# Mutations in a minibinder against a Mucilaginibacter ester cyclase

The target is an ester cyclase from Mucilaginibacter.

Target sequence: MENEKSNTIRSWYNEVWNSGNAGAIAEMMHPEANAFGLSPEPIVGSDGFRPFYEAFNNDYAGIHVTVEKMLVDGDYVTAICTVTATHKQSGKPVNFMGTSITRVQEGKITEGWNFFDFLTLNLQTGKISPEQLV

Starting binder sequence: GRRRRRRRALFRAVLRPAERRAARTGMEGNPKVRRQLRQIRFVFDVLADFDDDDDDEAAAELARIIMNDFILVVREERERR

The two are predicted to dock like this:
Amino acid sequence: MENEKSNTIRSWYNEVWNSGNAGAIAEMMHPEANAFGLSPEPIVGSDGFRPFYEAFNNDYAGIHVTVEKMLVDGDYVTAICTVTATHKQSGKPVNFMGTSITRVQEGKITEGWNFFDFLTLNLQTGKISPEQLV
Amino acid sequence: GRRRRRRRALFRAVLRPAERRAARTGMEGNPKVRRQLRQIRFVFDVLADFDDDDDDEAAAELARIIMNDFILVVREERERR
């Protein structure tokens, strides 16, 4: 099901992540919005999102987010995503899934809750070996 | 109904195993682990309002994603000094 809220989220992934348009962060994310679940501490505001974005782009090339499914309920958009990229240091391809729930108001992201499978990512790059899991 | 059934499936697939893992690792009281469990519960509340009726596969995929994320959170907190 698609509407203006799901189109905002599709545009977010396409502009910010797939096209590498860092300028779109401040245009599409509210300055008071927080993003949870992408780093150990909450990301605070659109200004706080930029360091996370830059760190990921520093470590990974060819980032592409495929939105596999979206569900919309009121202001909330749930997106199930597949992320592909190349880990620059190792040269290894990565392919992992995640989900986001975002509140979208007046064409902007006003809050985000993220659950991305960074465990799989870390296994793919070798940062974590299967023997290190308890 | 259907919403309640979906919530129950997600609960069994994610929340109970996550709580058991926190208990097994001694992390029940850790503030970051507790916050992550609250966020998983919040996700269940949001998803309970979805009436899209053919999402058993999506629910299973969400459960895998959320559990893998939780495993990493617990591991990183246990290793933090």

All structures and effects on binding described here are computed predictions, not measurements.

## Phe42Tyr and Asp69Ala

The Phe42Tyr/Asp69Ala mutant is predicted to bind about as well as the template, the best design so far, which here is the starting binder. In binder helix 2, Phe42 rests against target Trp113, whereas tyrosine gives up that contact and only grazes target Tyr76. In helix 3, alanine packs against target Phe115, which Asp69 merely brushes. Binder Ile40 also reaches Phe115, but Val46 loses target Ile101 and Arg75 its hydrogen bond to target Gln132. Gains and losses may cancel, and neither mutation is kept.

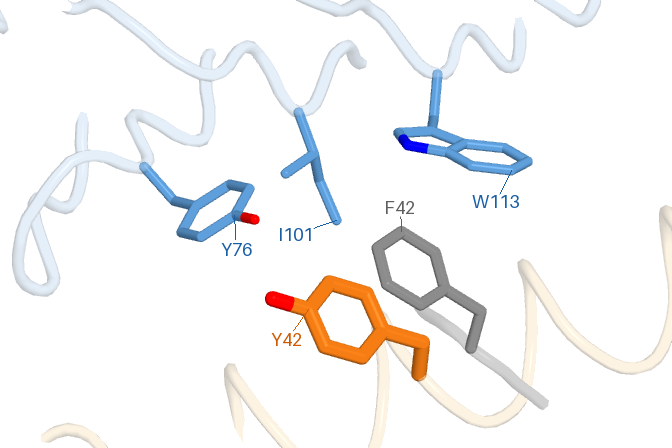
Phe42Tyr with target Tyr76, Ile101 and Trp113; in the close-ups, the old side chain is gray, the new one orange and the target's residues blue. Each close-up shows one of several predicted models, with close polar atoms joined by dashes; the text follows the consensus of the predictions, so the two can differ.

## Phe50Asn

The modelled interface of Phe50Asn is likely on a par with the template's. Phe50, in the loop between binder helices 2 and 3, covers target Leu71, Asp73 and Thr78, while the smaller, polar asparagine only skims that area. Binder Gln39 meanwhile gains contact with target Trp113. The ring appears dispensable, though the template retains it.

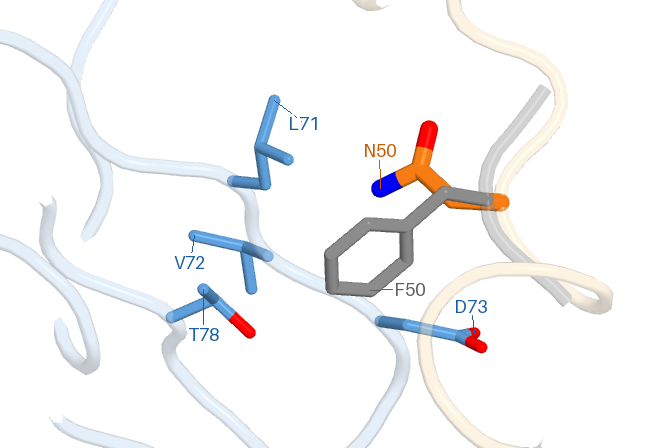
Phe50Asn with target Leu71, Val72, Asp73 and Thr78.

## Asp52Asn

Versus the template, Asp52Asn is expected to bind about equally well. This loop aspartate has no lasting partner, and the neutral amide settles against target Leu71. Binder Gln39 picks up target Trp113, but the Val46 contact and Arg75 hydrogen bond are again lost. The exchange brings no evident benefit and is not retained.

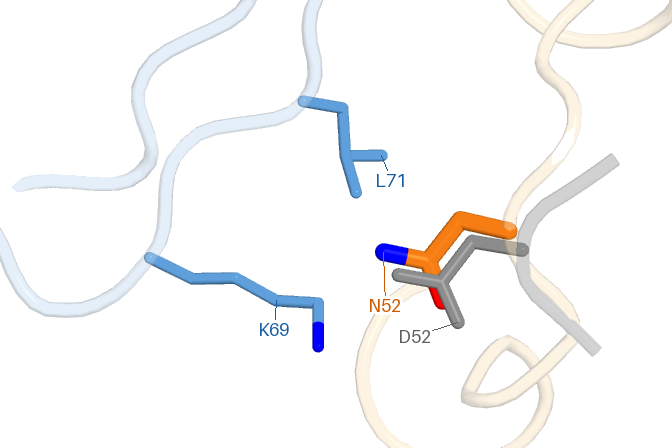
Asp52Asn with target Lys69 and Leu71.

## Ile65Phe

With Ile65Phe applied, predicted binding is reduced. Ile65 projects from binder helix 3 onto Met97, Gly98 and Phe115 in the target's strands. Phenylalanine keeps the first two contacts but not the third, and binder Leu62 parts from target Ile80. The larger ring may fit poorly where the helix lies against the strands, and the template keeps isoleucine.

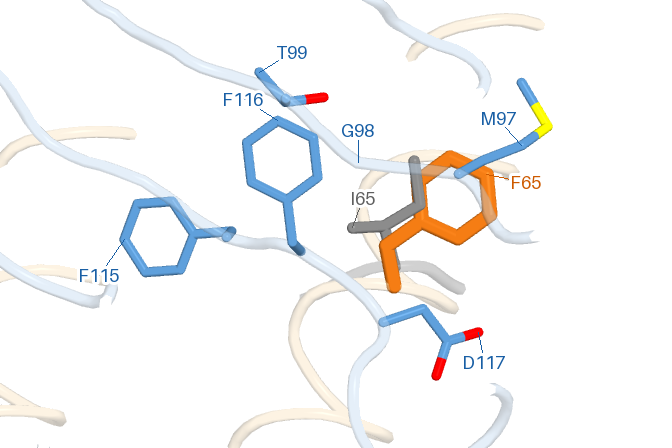
Ile65Phe with target Met97, Gly98, Phe115 and their neighbours.

## Arg21Lys and Phe42Ile

The Arg21Lys/Phe42Ile mutant is predicted to bind worse. Arg21, in binder helix 1, donates a hydrogen bond to the backbone of target Val134, while the shorter lysine finds no stable partner. Isoleucine at 42 lacks a broad aromatic face and scarcely reaches target Trp113. Binder Gln39 gains Trp113, and Asp52 forms a salt bridge with target Lys69, evidently without compensating. Either mutation could be responsible, and both are dropped.

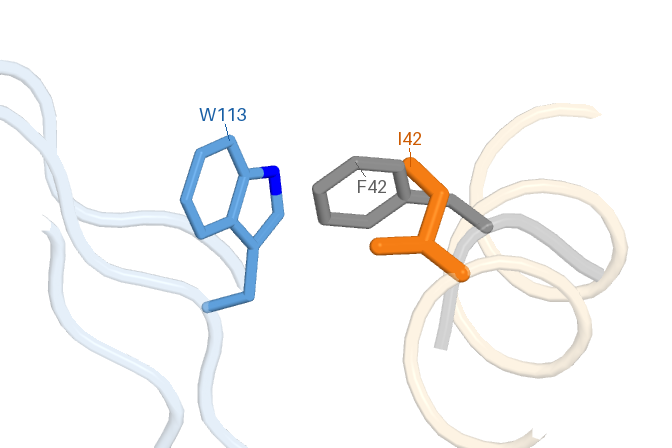
Phe42Ile with target Trp113.

## Ile65Val

The computed interface of Ile65Val likely matches that of the template. Valine, one carbon smaller but also branched at its beta carbon, holds target Met97 and Gly98 and lets go of Phe115. Losing that contact is therefore unlikely, by itself, to explain the result for phenylalanine at this position. The template is unchanged.

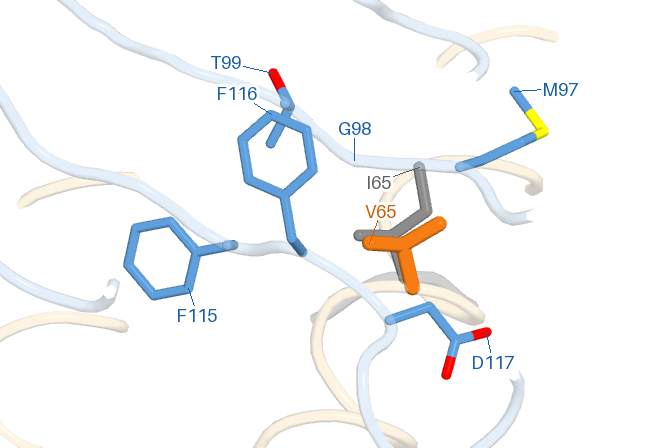
Ile65Val with target Met97, Gly98, Phe115 and their neighbours.

## Phe42Tyr and Ile66Leu

Versus the template, Phe42Tyr/Ile66Leu has about the same predicted binding. Leucine preserves the nonpolar contact from binder helix 3 to target Phe115, whereas tyrosine again leaves target Trp113. Elsewhere, binder Lys32 trades its salt bridge with target Glu41 for a hydrogen bond to the backbone of neighbouring Pro40. Binder Asp52 pairs with target Lys69, and binder Leu62 loses target Ile80. Neither mutation is carried forward.

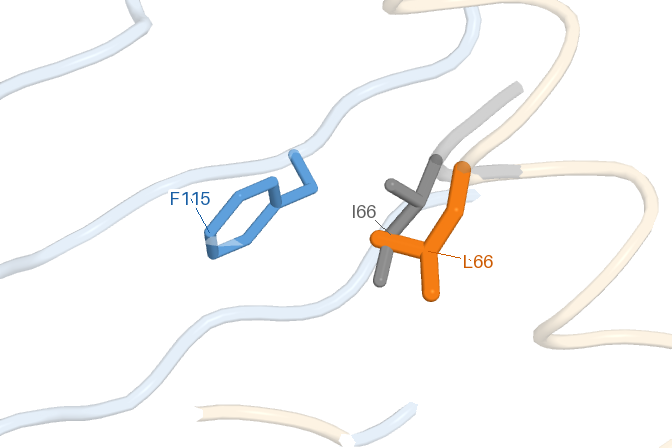
Ile66Leu with target Phe115.

## Asp52Met and Ile65Trp

With Asp52Met and Ile65Trp applied, binding is expected to fall sharply. The binder cannot be placed reliably on the target, so there are no new contacts to interpret. In the template, Asp52 has no regular partner, while Ile65 sits against target Met97, Gly98 and Phe115. Crowding by the bulky indole is thus a plausible cause, although methionine's part cannot be separated. Both are discarded.

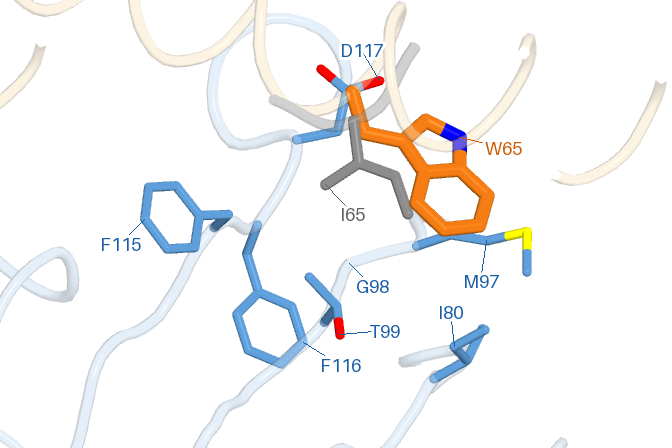
Ile65Trp with target Ile80, Met97, Gly98, Phe115 and nearby residues.

## Gln39Ile and Ile71Trp

The Gln39Ile/Ile71Trp mutant is modelled as binding worse. In binder helix 2, Gln39 only brushes target Phe36 and Phe115, whereas isoleucine packs against both and against Trp113. In helix 3, however, Ile71 contacts target Leu119, and tryptophan finds no lasting hold. Binder Asp69 gains target Phe115, and binder Val46 loses target Ile101. The lost aliphatic contacts may outweigh the added packing, but neither mutation is tested alone, and neither is kept.

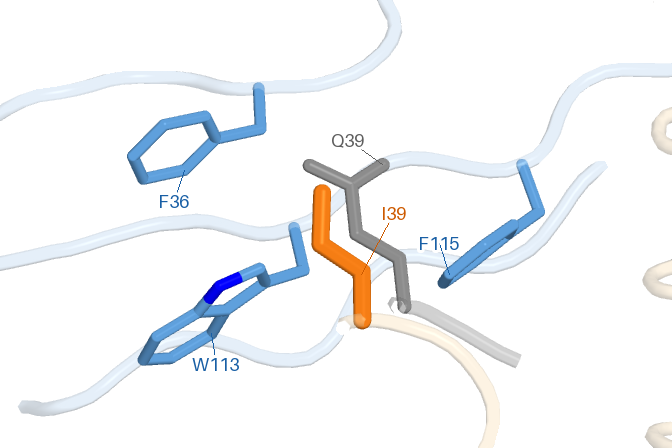
Gln39Ile with target Phe36, Trp113 and Phe115.

## Ala58Glu

The predicted interface of Ala58Glu is likely about as good as the template's. Alanine in binder helix 3 hardly reaches target Lys69 and Ile80, while the longer glutamate lies against both and forms a salt bridge with the lysine. Binder Asp52 pairs with the same lysine, and binder Phe42 gains target Ile101. These contacts bring no clear advantage, perhaps because pairing charges costs them hydration. Alanine stays.

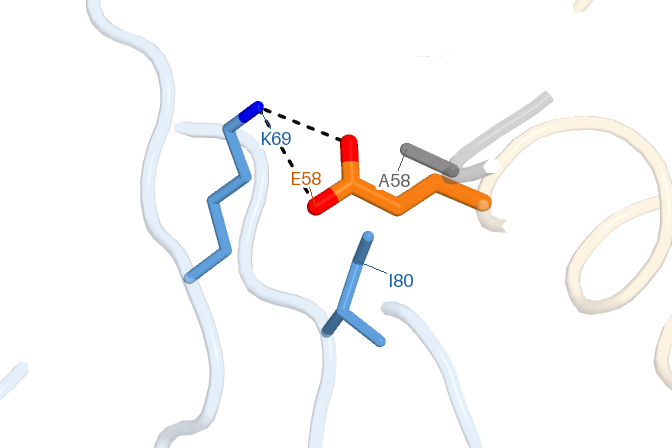
Ala58Glu with target Lys69 and Ile80.

## Ile66Lys

Versus the template, Ile66Lys is predicted to bind far worse. Isoleucine presents a nonpolar surface to target Phe115, and with lysine no dependable arrangement of the complex emerges. A reasonable inference is that a long, charged side chain is costly to bury beside this aromatic ring. The mutation is rejected.

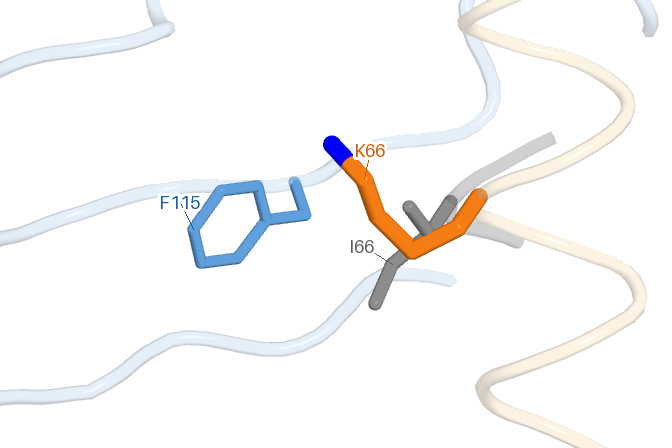
Ile66Lys with target Phe115.

## Ile66Ser

With Ile66Ser applied, computed binding is roughly maintained. Serine makes only glancing contact with target Phe115, while adjacent binder Ile65 gains target Phe116 and Asp117. Binder Leu62 loses target Ile80, and binder Arg75 its hydrogen bond. Position 66 thus seems not to require a hydrophobic residue, which suggests that lysine's fault is its charge or length. The template keeps isoleucine.

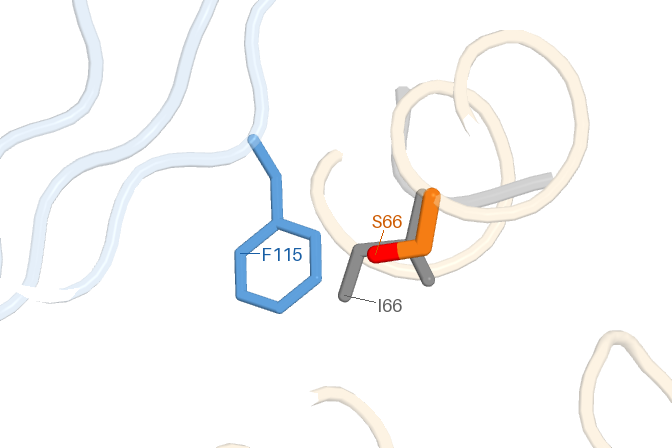
Ile66Ser with target Phe115.

## Phe42Tyr and Ile65Leu

The Phe42Tyr/Ile65Leu mutant is expected to bind worse. Tyrosine this time stays against target Trp113, and leucine, like valine, keeps target Met97 and Gly98 but loses Phe115. The contacts alone do not explain the decline. Since Phe42Tyr is tolerated in two other pairings, suspicion falls on leucine, which lacks beta branching, though its effect is not isolated. Neither mutation is adopted.

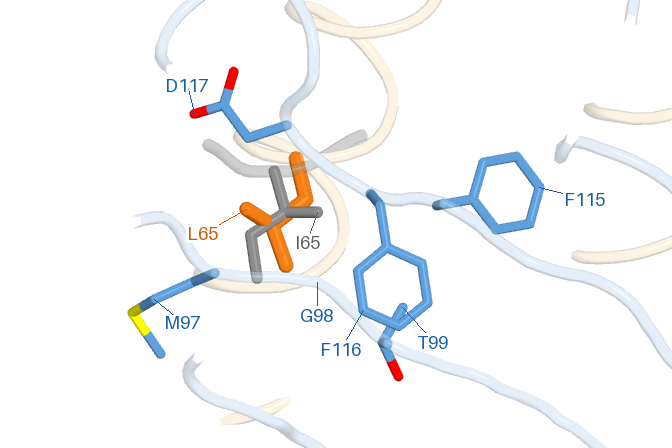
Ile65Leu with target Met97, Gly98, Phe115 and their neighbours.

## Val43Leu

The modelled interface of Val43Leu is likely far better than the template's. Both side chains reach from binder helix 2 to target Ile101 and Phe115, so the partners are unchanged. Around them, binder Gln39, Phe42 and Asp52 gain contacts with target Trp113, Ile101 and Lys69, respectively. Each of those gains also appears in mutants that do not improve, so the likelier explanation is that leucine's extra reach fills this hydrophobic patch more completely. This mutant becomes the template.

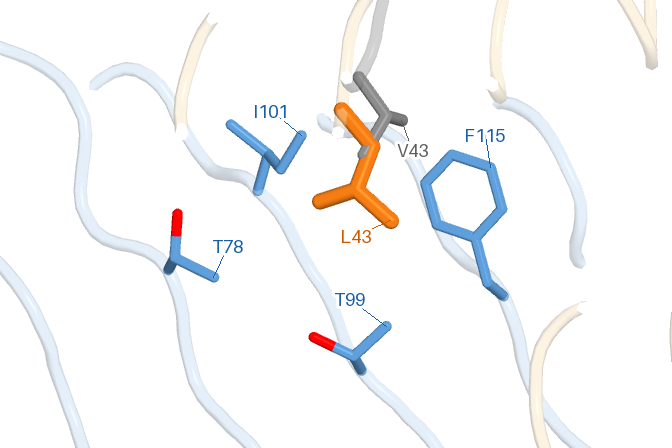
Val43Leu with target Thr78, Thr99, Ile101 and Phe115.

## Arg75Tyr

Versus the template, which now carries Leu43, Arg75Tyr is predicted to bind better. Arginine, late in binder helix 3, touches target Ile128 and hydrogen-bonds to the backbone of Gln132. Tyrosine lies against target Ile128, Gln132 and Leu133 and also hydrogen-bonds to Gln132. A ring with a polar tip plausibly suits this partly nonpolar surface better than a charged group does. Although binder Asp52 loses its salt bridge, Tyr75 joins the template.

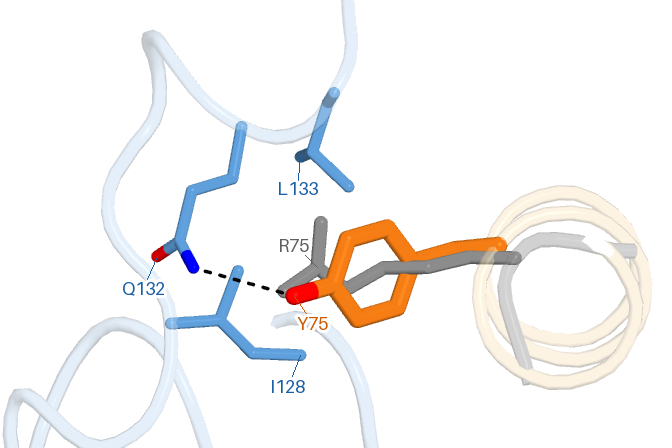
Arg75Tyr with target Ile128, Gln132 and Leu133.

## Lys32Arg and Asp69Thr

With Lys32Arg and Asp69Thr applied, predicted binding is enhanced. In binder helix 2, arginine packs against target Pro40 in place of lysine's salt bridge to Glu41. In helix 3, Asp69 already contacts target Phe115 in this template, and threonine keeps that contact without placing a negative charge beside the ring. Binder Asn68 gains a hydrogen bond to target Thr120 and binder Asp52 regains target Lys69, while binder Ile65 loses target Gly98. Removing the charge may help, but the credit cannot be divided between the mutations. Both are kept.

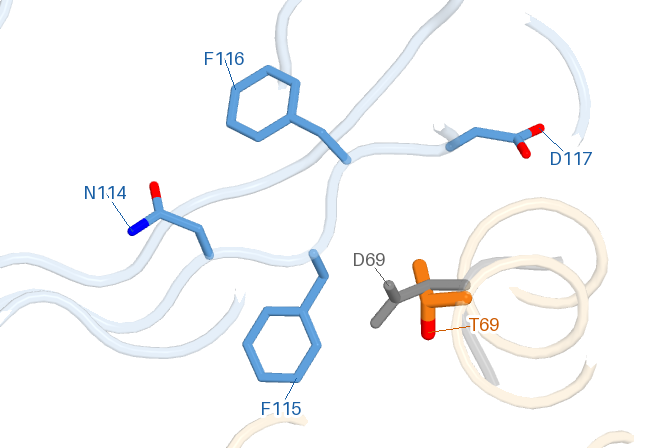
Asp69Thr with target Asn114, Phe115, Phe116 and Asp117.

## Lys32Arg, Val43Leu, Asp69Thr and Arg75Tyr together

The best design carries these four mutations. Its interface is modelled with confidence, and it is predicted to bind far better than the starting binder.

Final binder sequence: GRRRRRRRALFRAVLRPAERRAARTGMEGNPRVRRQLRQIRFLFDVLADFDDDDDDEAAAELARIIMNTFILVVYEERERR

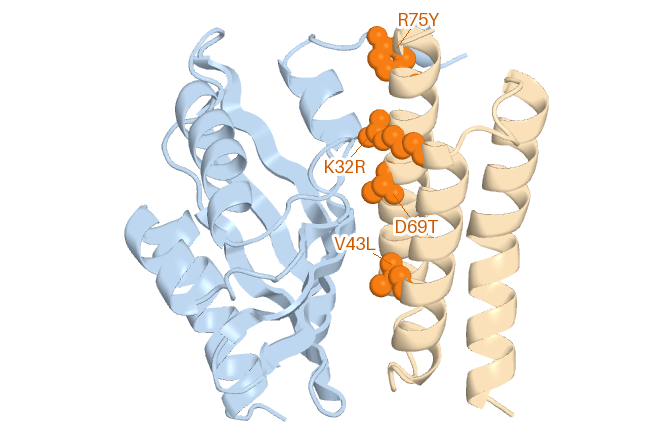
The whole final complex, with the target pale blue, the binder pale orange and binder Arg32, Leu43, Thr69 and Tyr75 as orange spheres.

The predictions favor a binder whose two main helices cover the largely nonpolar strand surface formed by target Met97, Thr99, Ile101, Trp113 and Phe115. On binder helix 2, the clearest preference is for leucine over valine at 43, flanked by Gln39, Val46 and an aromatic residue at 42. On helix 3, they favor a compact, beta-branched residue at 65 and an uncharged one at 66, with threonine at 69 supported in combination with Arg32. Further along, binder Asn68 hydrogen-bonds to target Asp117 and Thr120, binder Ile71 and Leu72 cover target Leu119, and tyrosine at 75 combines packing with a hydrogen bond around target Gln132.

The predictions disfavor lysine at binder position 66 and phenylalanine at 65. Tryptophan or leucine at 65 is also suspect, as are the pairs Arg21Lys/Phe42Ile and Gln39Ile/Ile71Trp, although that evidence comes only from double mutants. The single mutations at 50, 52 and 58 change little, so close nonpolar fit near target Ile101 and Phe115 appears to matter more than extra contacts around target Lys69 and Leu71.